# Nanobody mutants against methylated-DNA--[protein]-cysteine S-methyltransferase

The target was a bacterial methylated-DNA--[protein]-cysteine S-methyltransferase.

Target sequence: MTYPSRFTQRVYDAVRLVPRGRVTTYSAVATLVLAPRAARAVGQALRAGKWEPGTVPWHRVINAQGEISFKGDLVRATRQRALLEEEGIAFDEAERVNLDRFGWWG

Starting nanobody sequence: EVQLVESGGGLVQPGRSLTLSCAASGFTISGTIMGWYRQAPGKQRELVAAILGRVTNYADSVKGRFTISRDNAKNSIYLQMNSLRPEDTALYYCAAFLAEGLDVYEYWGQGTQVTVSS

Here is the predicted structure of the unmutated complex.
């Protein structure tokens, strides 16, 4: 059995705090876990998925432009959009979320 | 019924260009994540390029050479392939990923062959 690193566990704990109907960014999560230059590593931790199913709202983390990341898996990206829309998050004509309206920063 | 029909493949010399087309029917491509995948003999199918609205992403091996685009009026996506190399030789597939509720369904075309050879 492989346990997530202490950094990875802090990422998951921070993401659990994001409320339903809100989003945050990879850099905001990195800042919350006291590793503000580690946004790429946050993305890697969320793609690794080392959590019990349904316990980390990974879908609530998007990029700083308000866009869904396509890295890795288009099925995952499609599911992310569907989950966000189910929570009432709106995408504009450019397929971006308005971070002033829906953002959560901790 | 969702259908994806690719066209535009062929035999070309290294350094030349091709444009692939994928015509979609049974759904509207607006708001749908779509992509081009390729599969070379003996290799796994790999993502080449993806598009949602104006947002695009590319495999590292094709960045700067390939461009994905879409035309909502024709319900179609395209792959402009410039500076083709022999390693781009593959069967190219169009794919669409549609949500129904929280379930995601994958749709694939039959593929169009691209062969880059001297």
């Amino acid at each position: 059995m492989t346990y997530p690193s202490r950094f990875t566990q802090r990422v998951y704990d921070a993401v659990r705090l994001v409320p339903r109907g809100r989003v945050t960014t990879y850099s905001a999560v990195a800042t919350l876990v006291l590793a503000p230059r580690a946004a790429r590593a946050v993305g890697q931790a969320l793609r690794a998925g080392k959590w019990e199913p349904g316990t980390v709202p990974w879908h609530r983390v998007i990029n700083a432009q308000g866009e869904i990341s396509f890295k890795g898996d288009l099925v995952r990206a499609t599911r992310q959009r569907a989950l966000l829309e189910e929570e009432g998050i709106a995408f504009d004509e450019a397929e971006r979320v308005n971070l002033d309206r829906f953002g959560w920063w901790g | 019924e969702v259908q994806l029909v690719e066209s535009g493949g062929g035999l070309v010399q290294p350094g030349r260009s091709l444009t692939l087309s994928c015509a979609a029917s049974g759904f509207t491509i607006s708001g749908t994540i779509m992509g081009w995948y390729r599969q070379a003999p003996g290799k796994q199918r790999e993502l080449v390029a993806a598009i949602l609205g104006r947002v695009t992403n590319y495999a590292d091996s094709v960045k700067g050479r390939f461009t994905i685009s879409r035309d909502n009026a024709k319900n179609s996506i395209y792959l402009q392939m410039n500076s083709l190399r022999p390693e781009d030789t593959a069967l190219y597939y169009c794919a669409a990923f549609l949500a129904e509720g929280l379930d995601v369904y994958e749709y694939w075309g039959q593929g169009t062959q691209v062969t880059v050879s001297s």

No binding measurements entered this work; every structure and outcome was predicted.

1. The starting nanobody, numbered sequentially, was the first template. Its Ile33 was mutated to Asn and Leu52 to Gln. Ile33 in CDR1 had rested on the target's Phe70, Leu74, Ala77 and Thr78, and Leu52 in CDR2 on Phe70 and Glu95. The resulting mutant was predicted to be a far looser binder than the template. It could not be placed reliably on the target, perhaps because polar amides were poor partners for the hydrophobic Phe70 and Leu74.

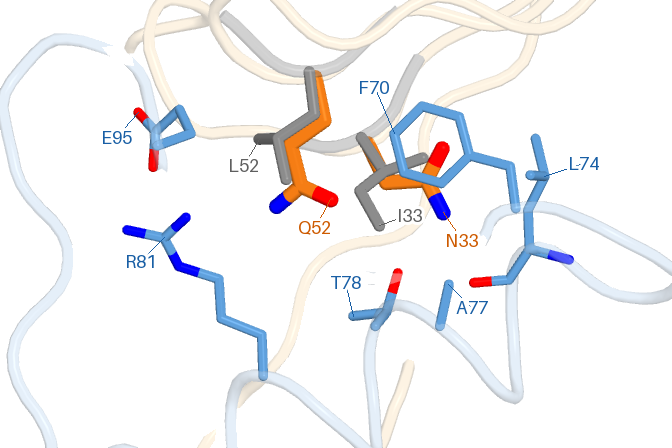
Ile33 to Asn and Leu52 to Gln overlaid on the template's pose, with old side chains gray, new ones orange, and target residues, including Phe70 and Leu74, blue. Throughout, dashed lines are the polar contacts of just the one model drawn; the text counts only contacts that most of the models share.

2. Ile33 was mutated to Val, Val55 to Thr and Asn57 to Glu. All had touched target Phe70, with Val55 also reaching Glu67. In this mutant the predicted interaction was strengthened, and it became the template. Val33 left Phe70 but kept the target's Leu74, Ala77 and Thr78. In CDR2, Thr55 hydrogen-bonded to target Glu67, and Glu57 to the backbone of target Lys71 and Gly72. These bonds plausibly helped, although no mutation was tested alone.

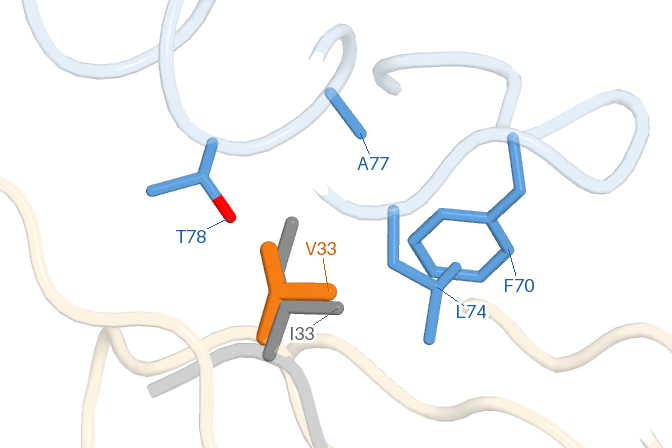
Ile33 to Val, with target Phe70, Leu74, Ala77 and Thr78.

3. Thr32 was mutated to Ile, Leu52 to Phe and Thr55 to Arg. Thr32 had made no lasting contact, Leu52 had lain against the target's Ile68, Phe70, Arg81 and Glu95, and Thr55 had bonded to Glu67. With these mutations, the modelled complex was weaker. Arg55 formed a salt bridge with target Glu67, but Phe52 lost Ile68. Binder Gly31 also lost its backbone bond to target Glu95, and Val33 its packing on Ala77 and Thr78, suggesting that the larger residues unsettled CDR1.

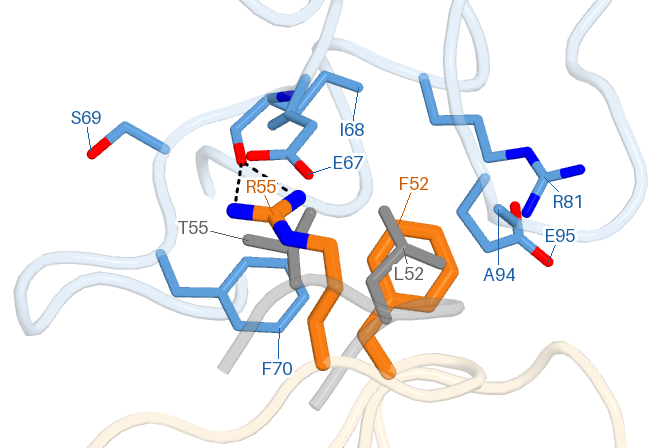
Leu52 to Phe and Thr55 to Arg, with target Glu67, Ile68, Phe70 and Glu95.

4. Leu52 to Phe and Thr55 to Arg, both at sites contacting target Phe70, were combined with Gly101 to Phe in CDR3. Gly101 had only grazed target Ala82. The predicted verdict was an impaired binder. Phe101 still barely reached Ala82, so its ring added little packing. Arg55 again paired with target Glu67, but this apparently could not offset losses that included binder Gly31's bond to Glu95.

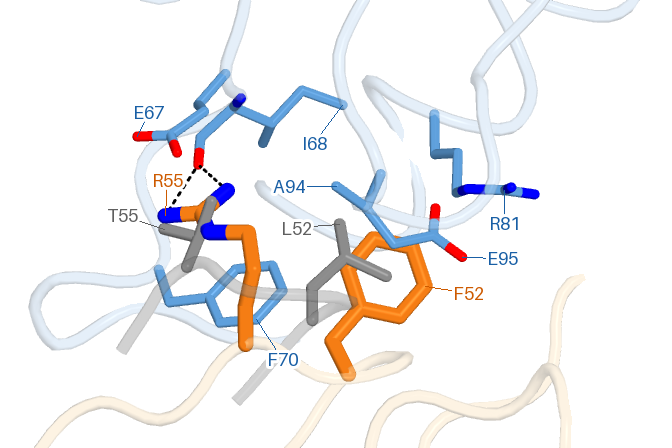
Leu52 to Phe and Thr55 to Arg, with target Glu67, Phe70, Arg81 and Glu95.

5. Leu52 to Phe and Thr55 to Arg were evaluated by themselves, replacing residues that had covered target Glu67, Ile68 and Phe70. The result was predicted to bind more loosely than the template. Arg55 bonded to the backbone of target Ile68, but CDR1 lost the same contacts as in mutant 3. The pair was thus enough to do harm, possibly through crowding, though the share of each mutation remained unknown.

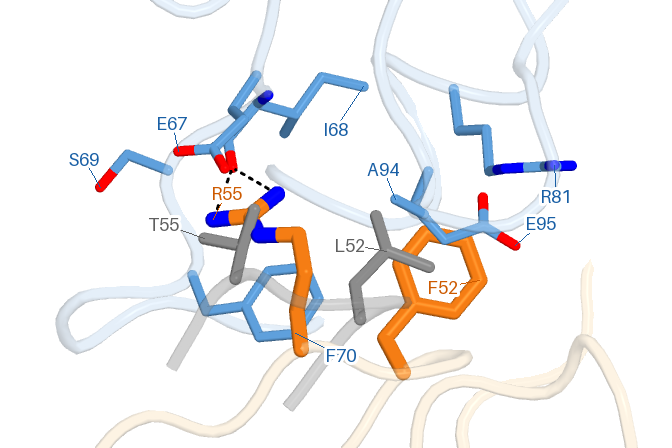
Leu52 to Phe and Thr55 to Arg, with target Glu67, Ile68, Ser69 and Phe70.

6. Arg54 was mutated to Asn and Val104 to Ala. Arg54 had packed against target Ala94 and shared a backbone hydrogen bond with it, while Val104 in CDR3 had covered the target's Val75, Thr78 and Arg79. In this mutant the predicted interaction was greatly weakened. Both new residues only brushed those partners. Alanine was probably too short to cover the helix, but the loss at Ala94 may also have mattered.

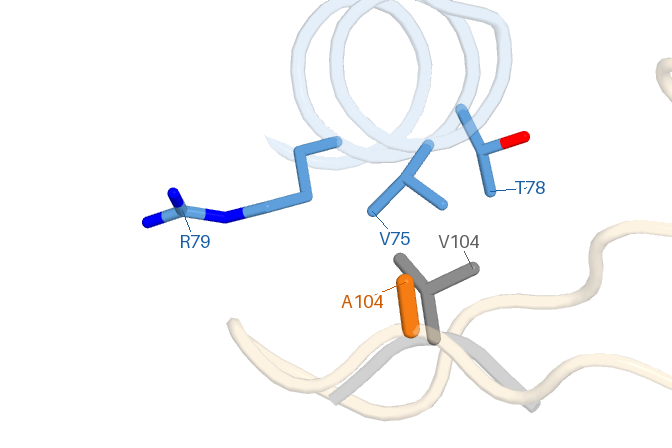
Val104 to Ala, with target Val75, Thr78 and Arg79.

7. Thr56, a CDR2 residue in marginal contact with target Phe70, was mutated to Leu. When this mutation was introduced, the modelled complex was tighter, and the mutant became the template. Leu56 also hardly met Phe70, and binder Gly31 lost its bond to target Glu95, so the contacts did not explain the gain.

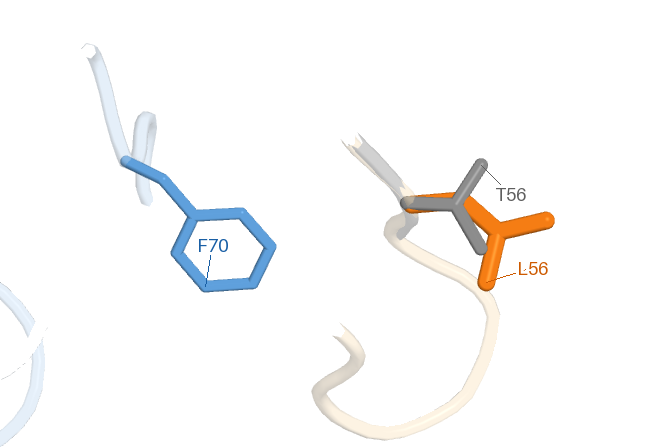
Thr56 to Leu, with target Phe70.

8. Glu57 was mutated to Asp and Tyr105 to Asp. Glu57 had lain against target Phe70 and Lys71 and bonded to the Lys71 and Gly72 backbone, whereas Tyr105 had no persistent contact. The prediction was a severely impaired binder. Asp57 retained only Phe70. It carried the same charge as glutamate but was one methylene shorter, and probably could not reach the backbone. Asp105 stayed clear of the target, though an indirect effect was possible.

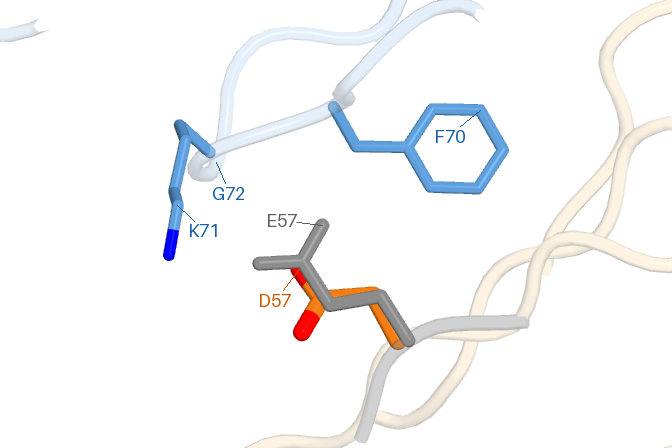
Glu57 to Asp, with target Phe70, Lys71 and Gly72.

9. Thr55 to Val and Glu57 to Asn restored the starting residues at these sites. Thr55 had contacted target Glu67 and Phe70, and Glu57 had held the Lys71 and Gly72 backbone. The resulting nanobody was predicted to be a much looser binder, and no dependable binding arrangement emerged. This suggested that the template relied on one or both of these polar residues.

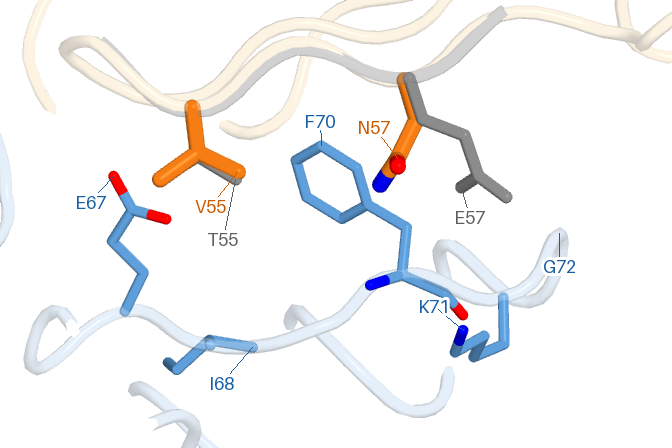
Thr55 to Val and Glu57 to Asn overlaid on the template's pose, with target Glu67, Phe70, Lys71 and Gly72.

10. Glu57, hydrogen-bonded to the backbone of target Lys71 and Gly72, was mutated to Ile. In this mutant the computed interaction was weakened. Ile57 packed against target Phe70 and Gly72, but its hydrocarbon side chain could not accept hydrogen bonds. As the only mutation, it suggested that packing alone could not replace glutamate's hold on this loop.

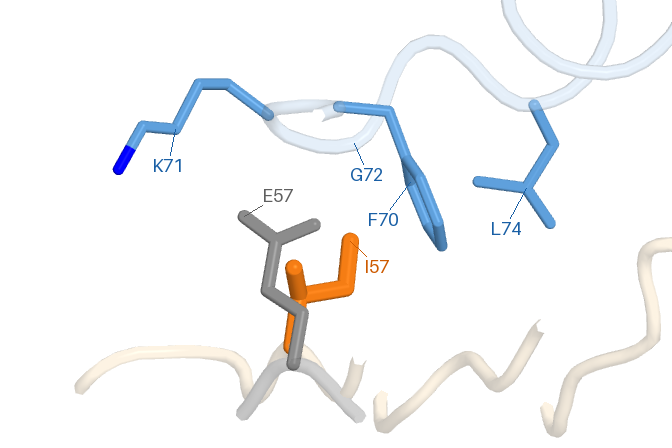
Glu57 to Ile, with target Phe70, Lys71, Gly72 and Leu74.

11. Thr55 was mutated to Val, Phe97 to Thr and Glu106 to Asp. Thr55 had touched target Glu67 and Phe70; in CDR3, Phe97 had covered target Leu74, Val75 and Thr78, and Glu106 had met Val75. With these mutations, the predicted complex was far weaker. Val55 and Thr97 kept the same partners, and the Thr97 backbone bonded to Thr78, but Asp106 scarcely reached Val75. The smaller CDR3 side chains probably buried the helix less well.

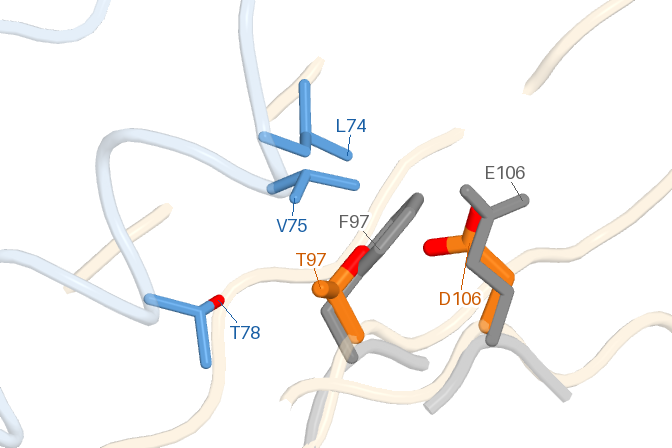
Phe97 to Thr and Glu106 to Asp, with target Leu74, Val75 and Thr78.

12. Val33 was mutated to Leu and Thr55 to Leu. Val33 had sat against target Leu74, Ala77 and Thr78, and Thr55 against Glu67 and Phe70. The computed verdict was an impaired binder. Leu33 traded Ala77 and Thr78 for Phe70, Leu55 added target Glu95, and binder Arg54 lost its backbone bond to Ala94. The longer side chains may have shifted the loops out of their earlier fit.

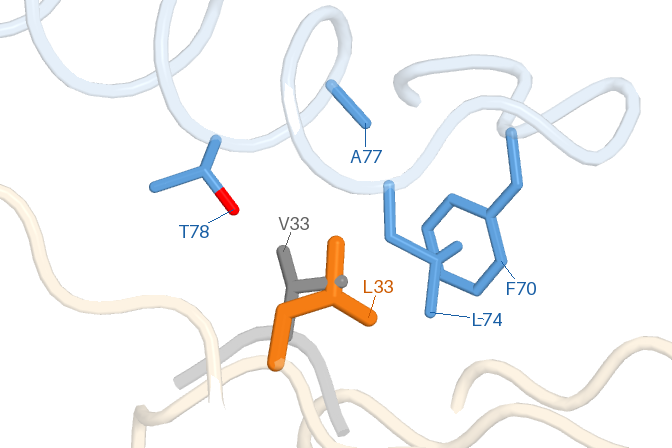
Val33 to Leu, with target Phe70, Leu74, Ala77 and Thr78.

13. Ala50 was mutated to Met and Leu52 to Ile. Ala50 had touched target Phe70 and Leu74, and Leu52 had met Phe70, Arg81 and Glu95. This mutant was expected to bind far more loosely than the template, and its position on the target was uncertain. Methionine may have overfilled the space around position 50, or isoleucine's branch near the backbone may have fitted poorly at 52.

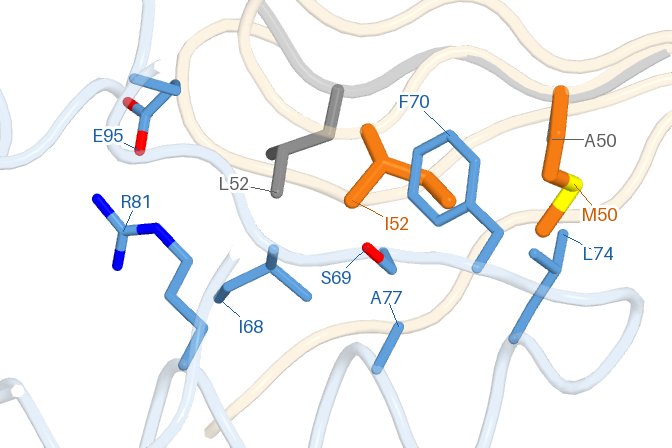
Ala50 to Met and Leu52 to Ile overlaid on the template's pose, with target Phe70, Leu74, Arg81 and Glu95.

14. Arg54 was mutated to Asp and Leu102 to Gly. Arg54 had bonded to target Ala94 while lying near the similarly charged Arg96. Leu102 had touched target Leu83 and bonded through its backbone to Arg79. Here the predicted interaction was strengthened, and the mutant became the template. The backbone bonds survived despite the loss of Leu83, while binder Gly31 gained a bond to target Arg81 and Leu52 reached Ile68. Relief of charge repulsion was a likely contributor, though it was not separated from the effect of Gly102.

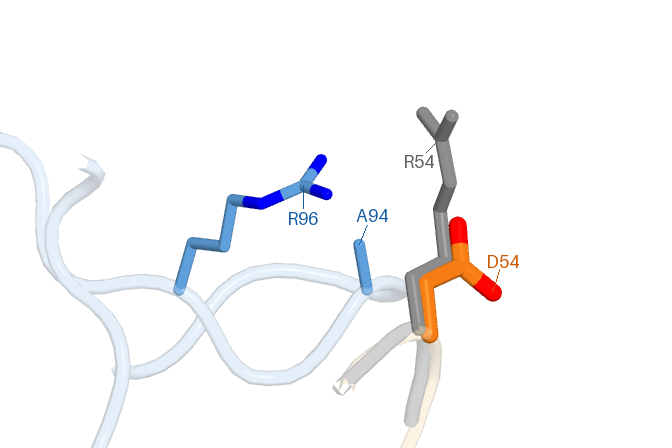
Arg54 to Asp, with target Ala94 and Arg96.

15. Leu52 to Phe and Thr55 to Arg were made on the new template, where Leu52 had contacted target Ile68, Phe70, Arg81 and Glu95, and Thr55 had bonded to Glu67. With the pair introduced, the modelled complex was much weaker. Arg55 formed a salt bridge with Glu67 but left Phe70, Phe52 lost Ile68, and binder Gly31 and Asp54 lost their backbone bonds. The added bulk again seemed to cost more than it returned.

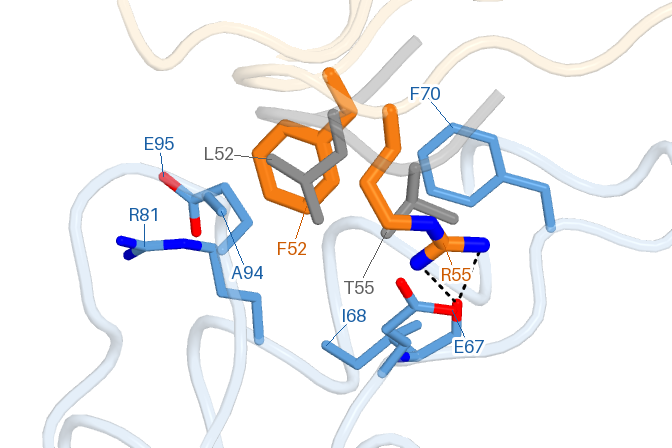
Leu52 to Phe and Thr55 to Arg, with target Glu67, Ile68, Phe70 and Ala94.

16. Val33 was mutated to His and Gly53 to Asn. Val33 had rested on target Leu74, Ala77 and Thr78, and Gly53 had skimmed Ala94 and Glu95. In this mutant the predicted interaction was sharply weakened. His33 hydrogen-bonded to Thr78 and Asn53 to Glu95, but His33 left Leu74 and binder Asp54 came away from Ala94. The new polar bonds apparently did not compensate for the disrupted fit.

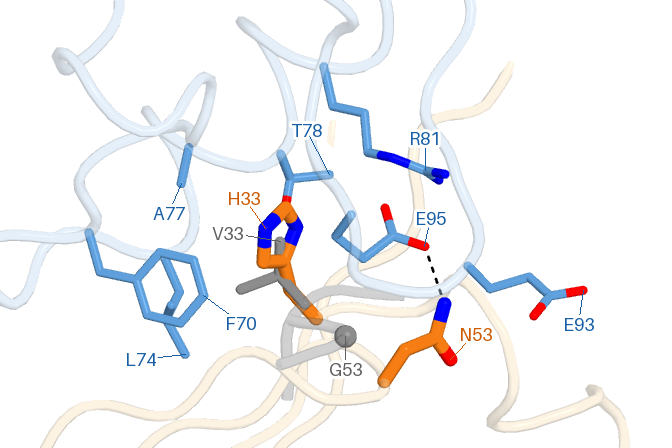
Val33 to His and Gly53 to Asn, with target Leu74, Thr78, Arg81 and Glu95.

17. Ala50 was mutated to Ser and Thr55 to Gln. Ala50 had adjoined target Phe70 and Leu74, and Thr55 had bonded to Glu67. The resulting binder was predicted to be far looser than the template. Ser50 kept the same neighbours, Gln55 bonded to the target's Ile68 backbone instead, and binder Leu52 lost Ile68 and Arg81. A hydroxyl in hydrophobic surroundings, a longer residue at 55, or both could have been responsible.

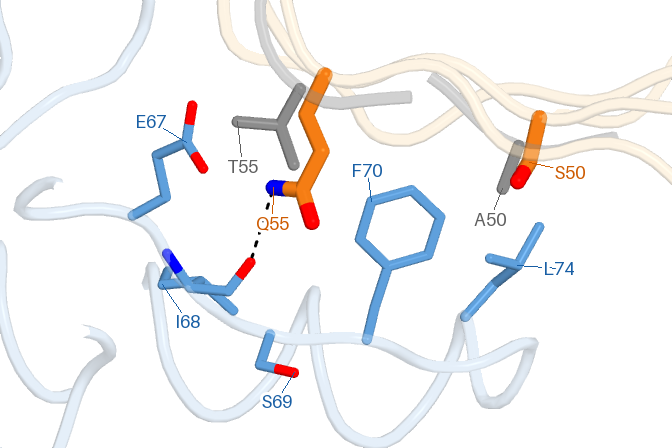
Ala50 to Ser and Thr55 to Gln, with target Glu67, Ile68, Phe70 and Leu74.

18. Gly35 was mutated to Tyr, Gly53 to Asn and Glu57 to Thr. Gly35 had lightly touched target Leu74, Gly53 had grazed Ala94 and Glu95, and Glu57 had held the Lys71 and Gly72 backbone. The computed interaction was greatly weakened, and the model gave no trustworthy placement. Clashes where the glycines had been, or threonine's short reach, were possible causes.

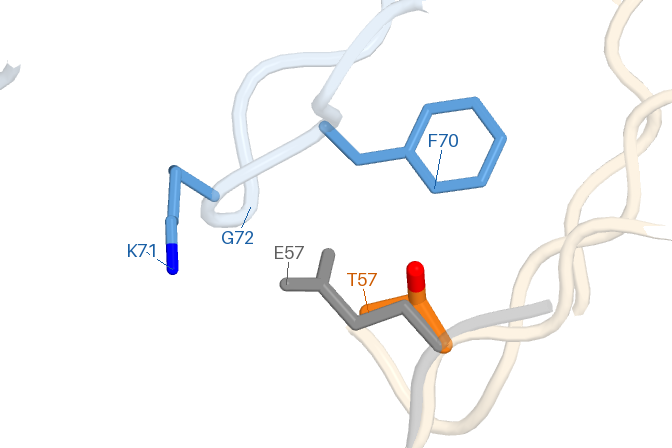
Glu57 to Thr overlaid on the template's pose, with target Phe70, Lys71 and Gly72.

19. Glu57, which had packed against target Phe70 and Lys71 and bonded to the adjacent backbone, was mutated to Val. With this mutation, the predicted complex was weaker. Val57 kept the packing without the hydrogen bonds, and binder Asp54 gained a salt bridge to target Arg96. As with isoleucine, the missing backbone bonds were the likeliest explanation.

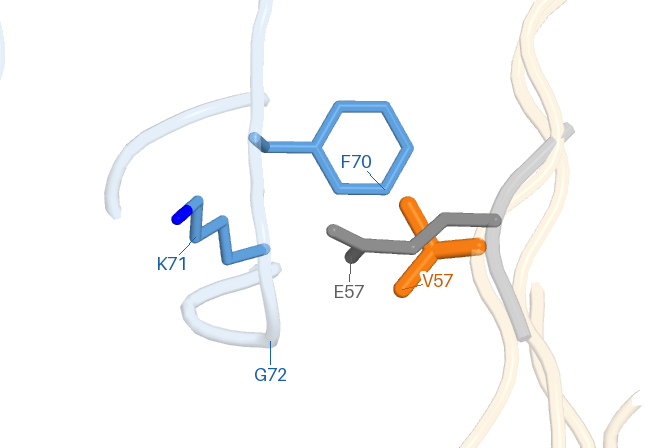
Glu57 to Val, with target Phe70, Lys71 and Gly72.

Mutant 14 was the best design overall, with a confidently modelled interface and far better predicted binding than the starting nanobody. It carried Ile33 to Val, Arg54 to Asp, Val55 to Thr, Thr56 to Leu, Asn57 to Glu and Leu102 to Gly.

Final sequence: EVQLVESGGGLVQPGRSLTLSCAASGFTISGTVMGWYRQAPGKQRELVAAILGDTLEYADSVKGRFTISRDNAKNSIYLQMNSLRPEDTALYYCAAFLAEGGDVYEYWGQGTQVTVSS

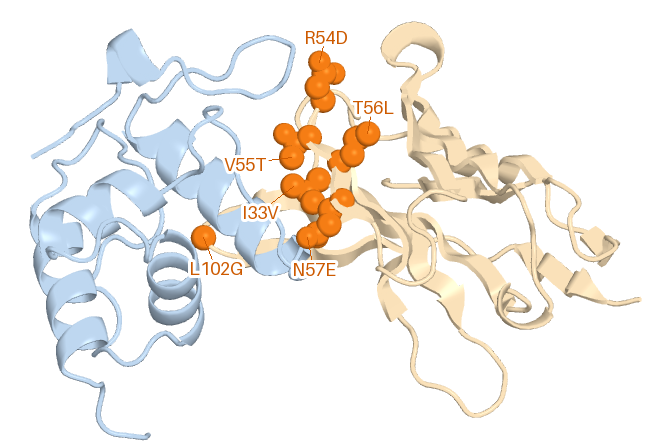
The final complex, with the target pale blue, the binder pale orange, and side chains that differ from the start as orange spheres.

The predictions favored a closely fitted, largely hydrophobic surface over the target's Phe70, Leu74, Val75 and Thr78. The binder supplied it with compact Val33 and Ala50, aliphatic Leu47, Leu52 and Val104, and aromatic Tyr37 and Phe97. Around this core, they favored a long hydrogen-bond acceptor, Glu57, for the target's Lys71 and Gly72 backbone, and a small polar Thr55 beside target Glu67. The preferred design also placed acidic Asp54 near target Arg96 while keeping the backbone bond to Ala94, and carried Leu56, whose benefit was unexplained.

The clearest change to avoid was replacing binder Glu57 with a hydrophobic residue. The other warnings came from combined mutations and were less certain: polar residues at binder positions 33, 50 or 52, added bulk at 35, 50, 52, 53 or 55, and shorter side chains at 57, 97, 104 or 106. New salt bridges and hydrogen bonds repeatedly failed to improve predicted binding when the surrounding packing and backbone bonds were disrupted.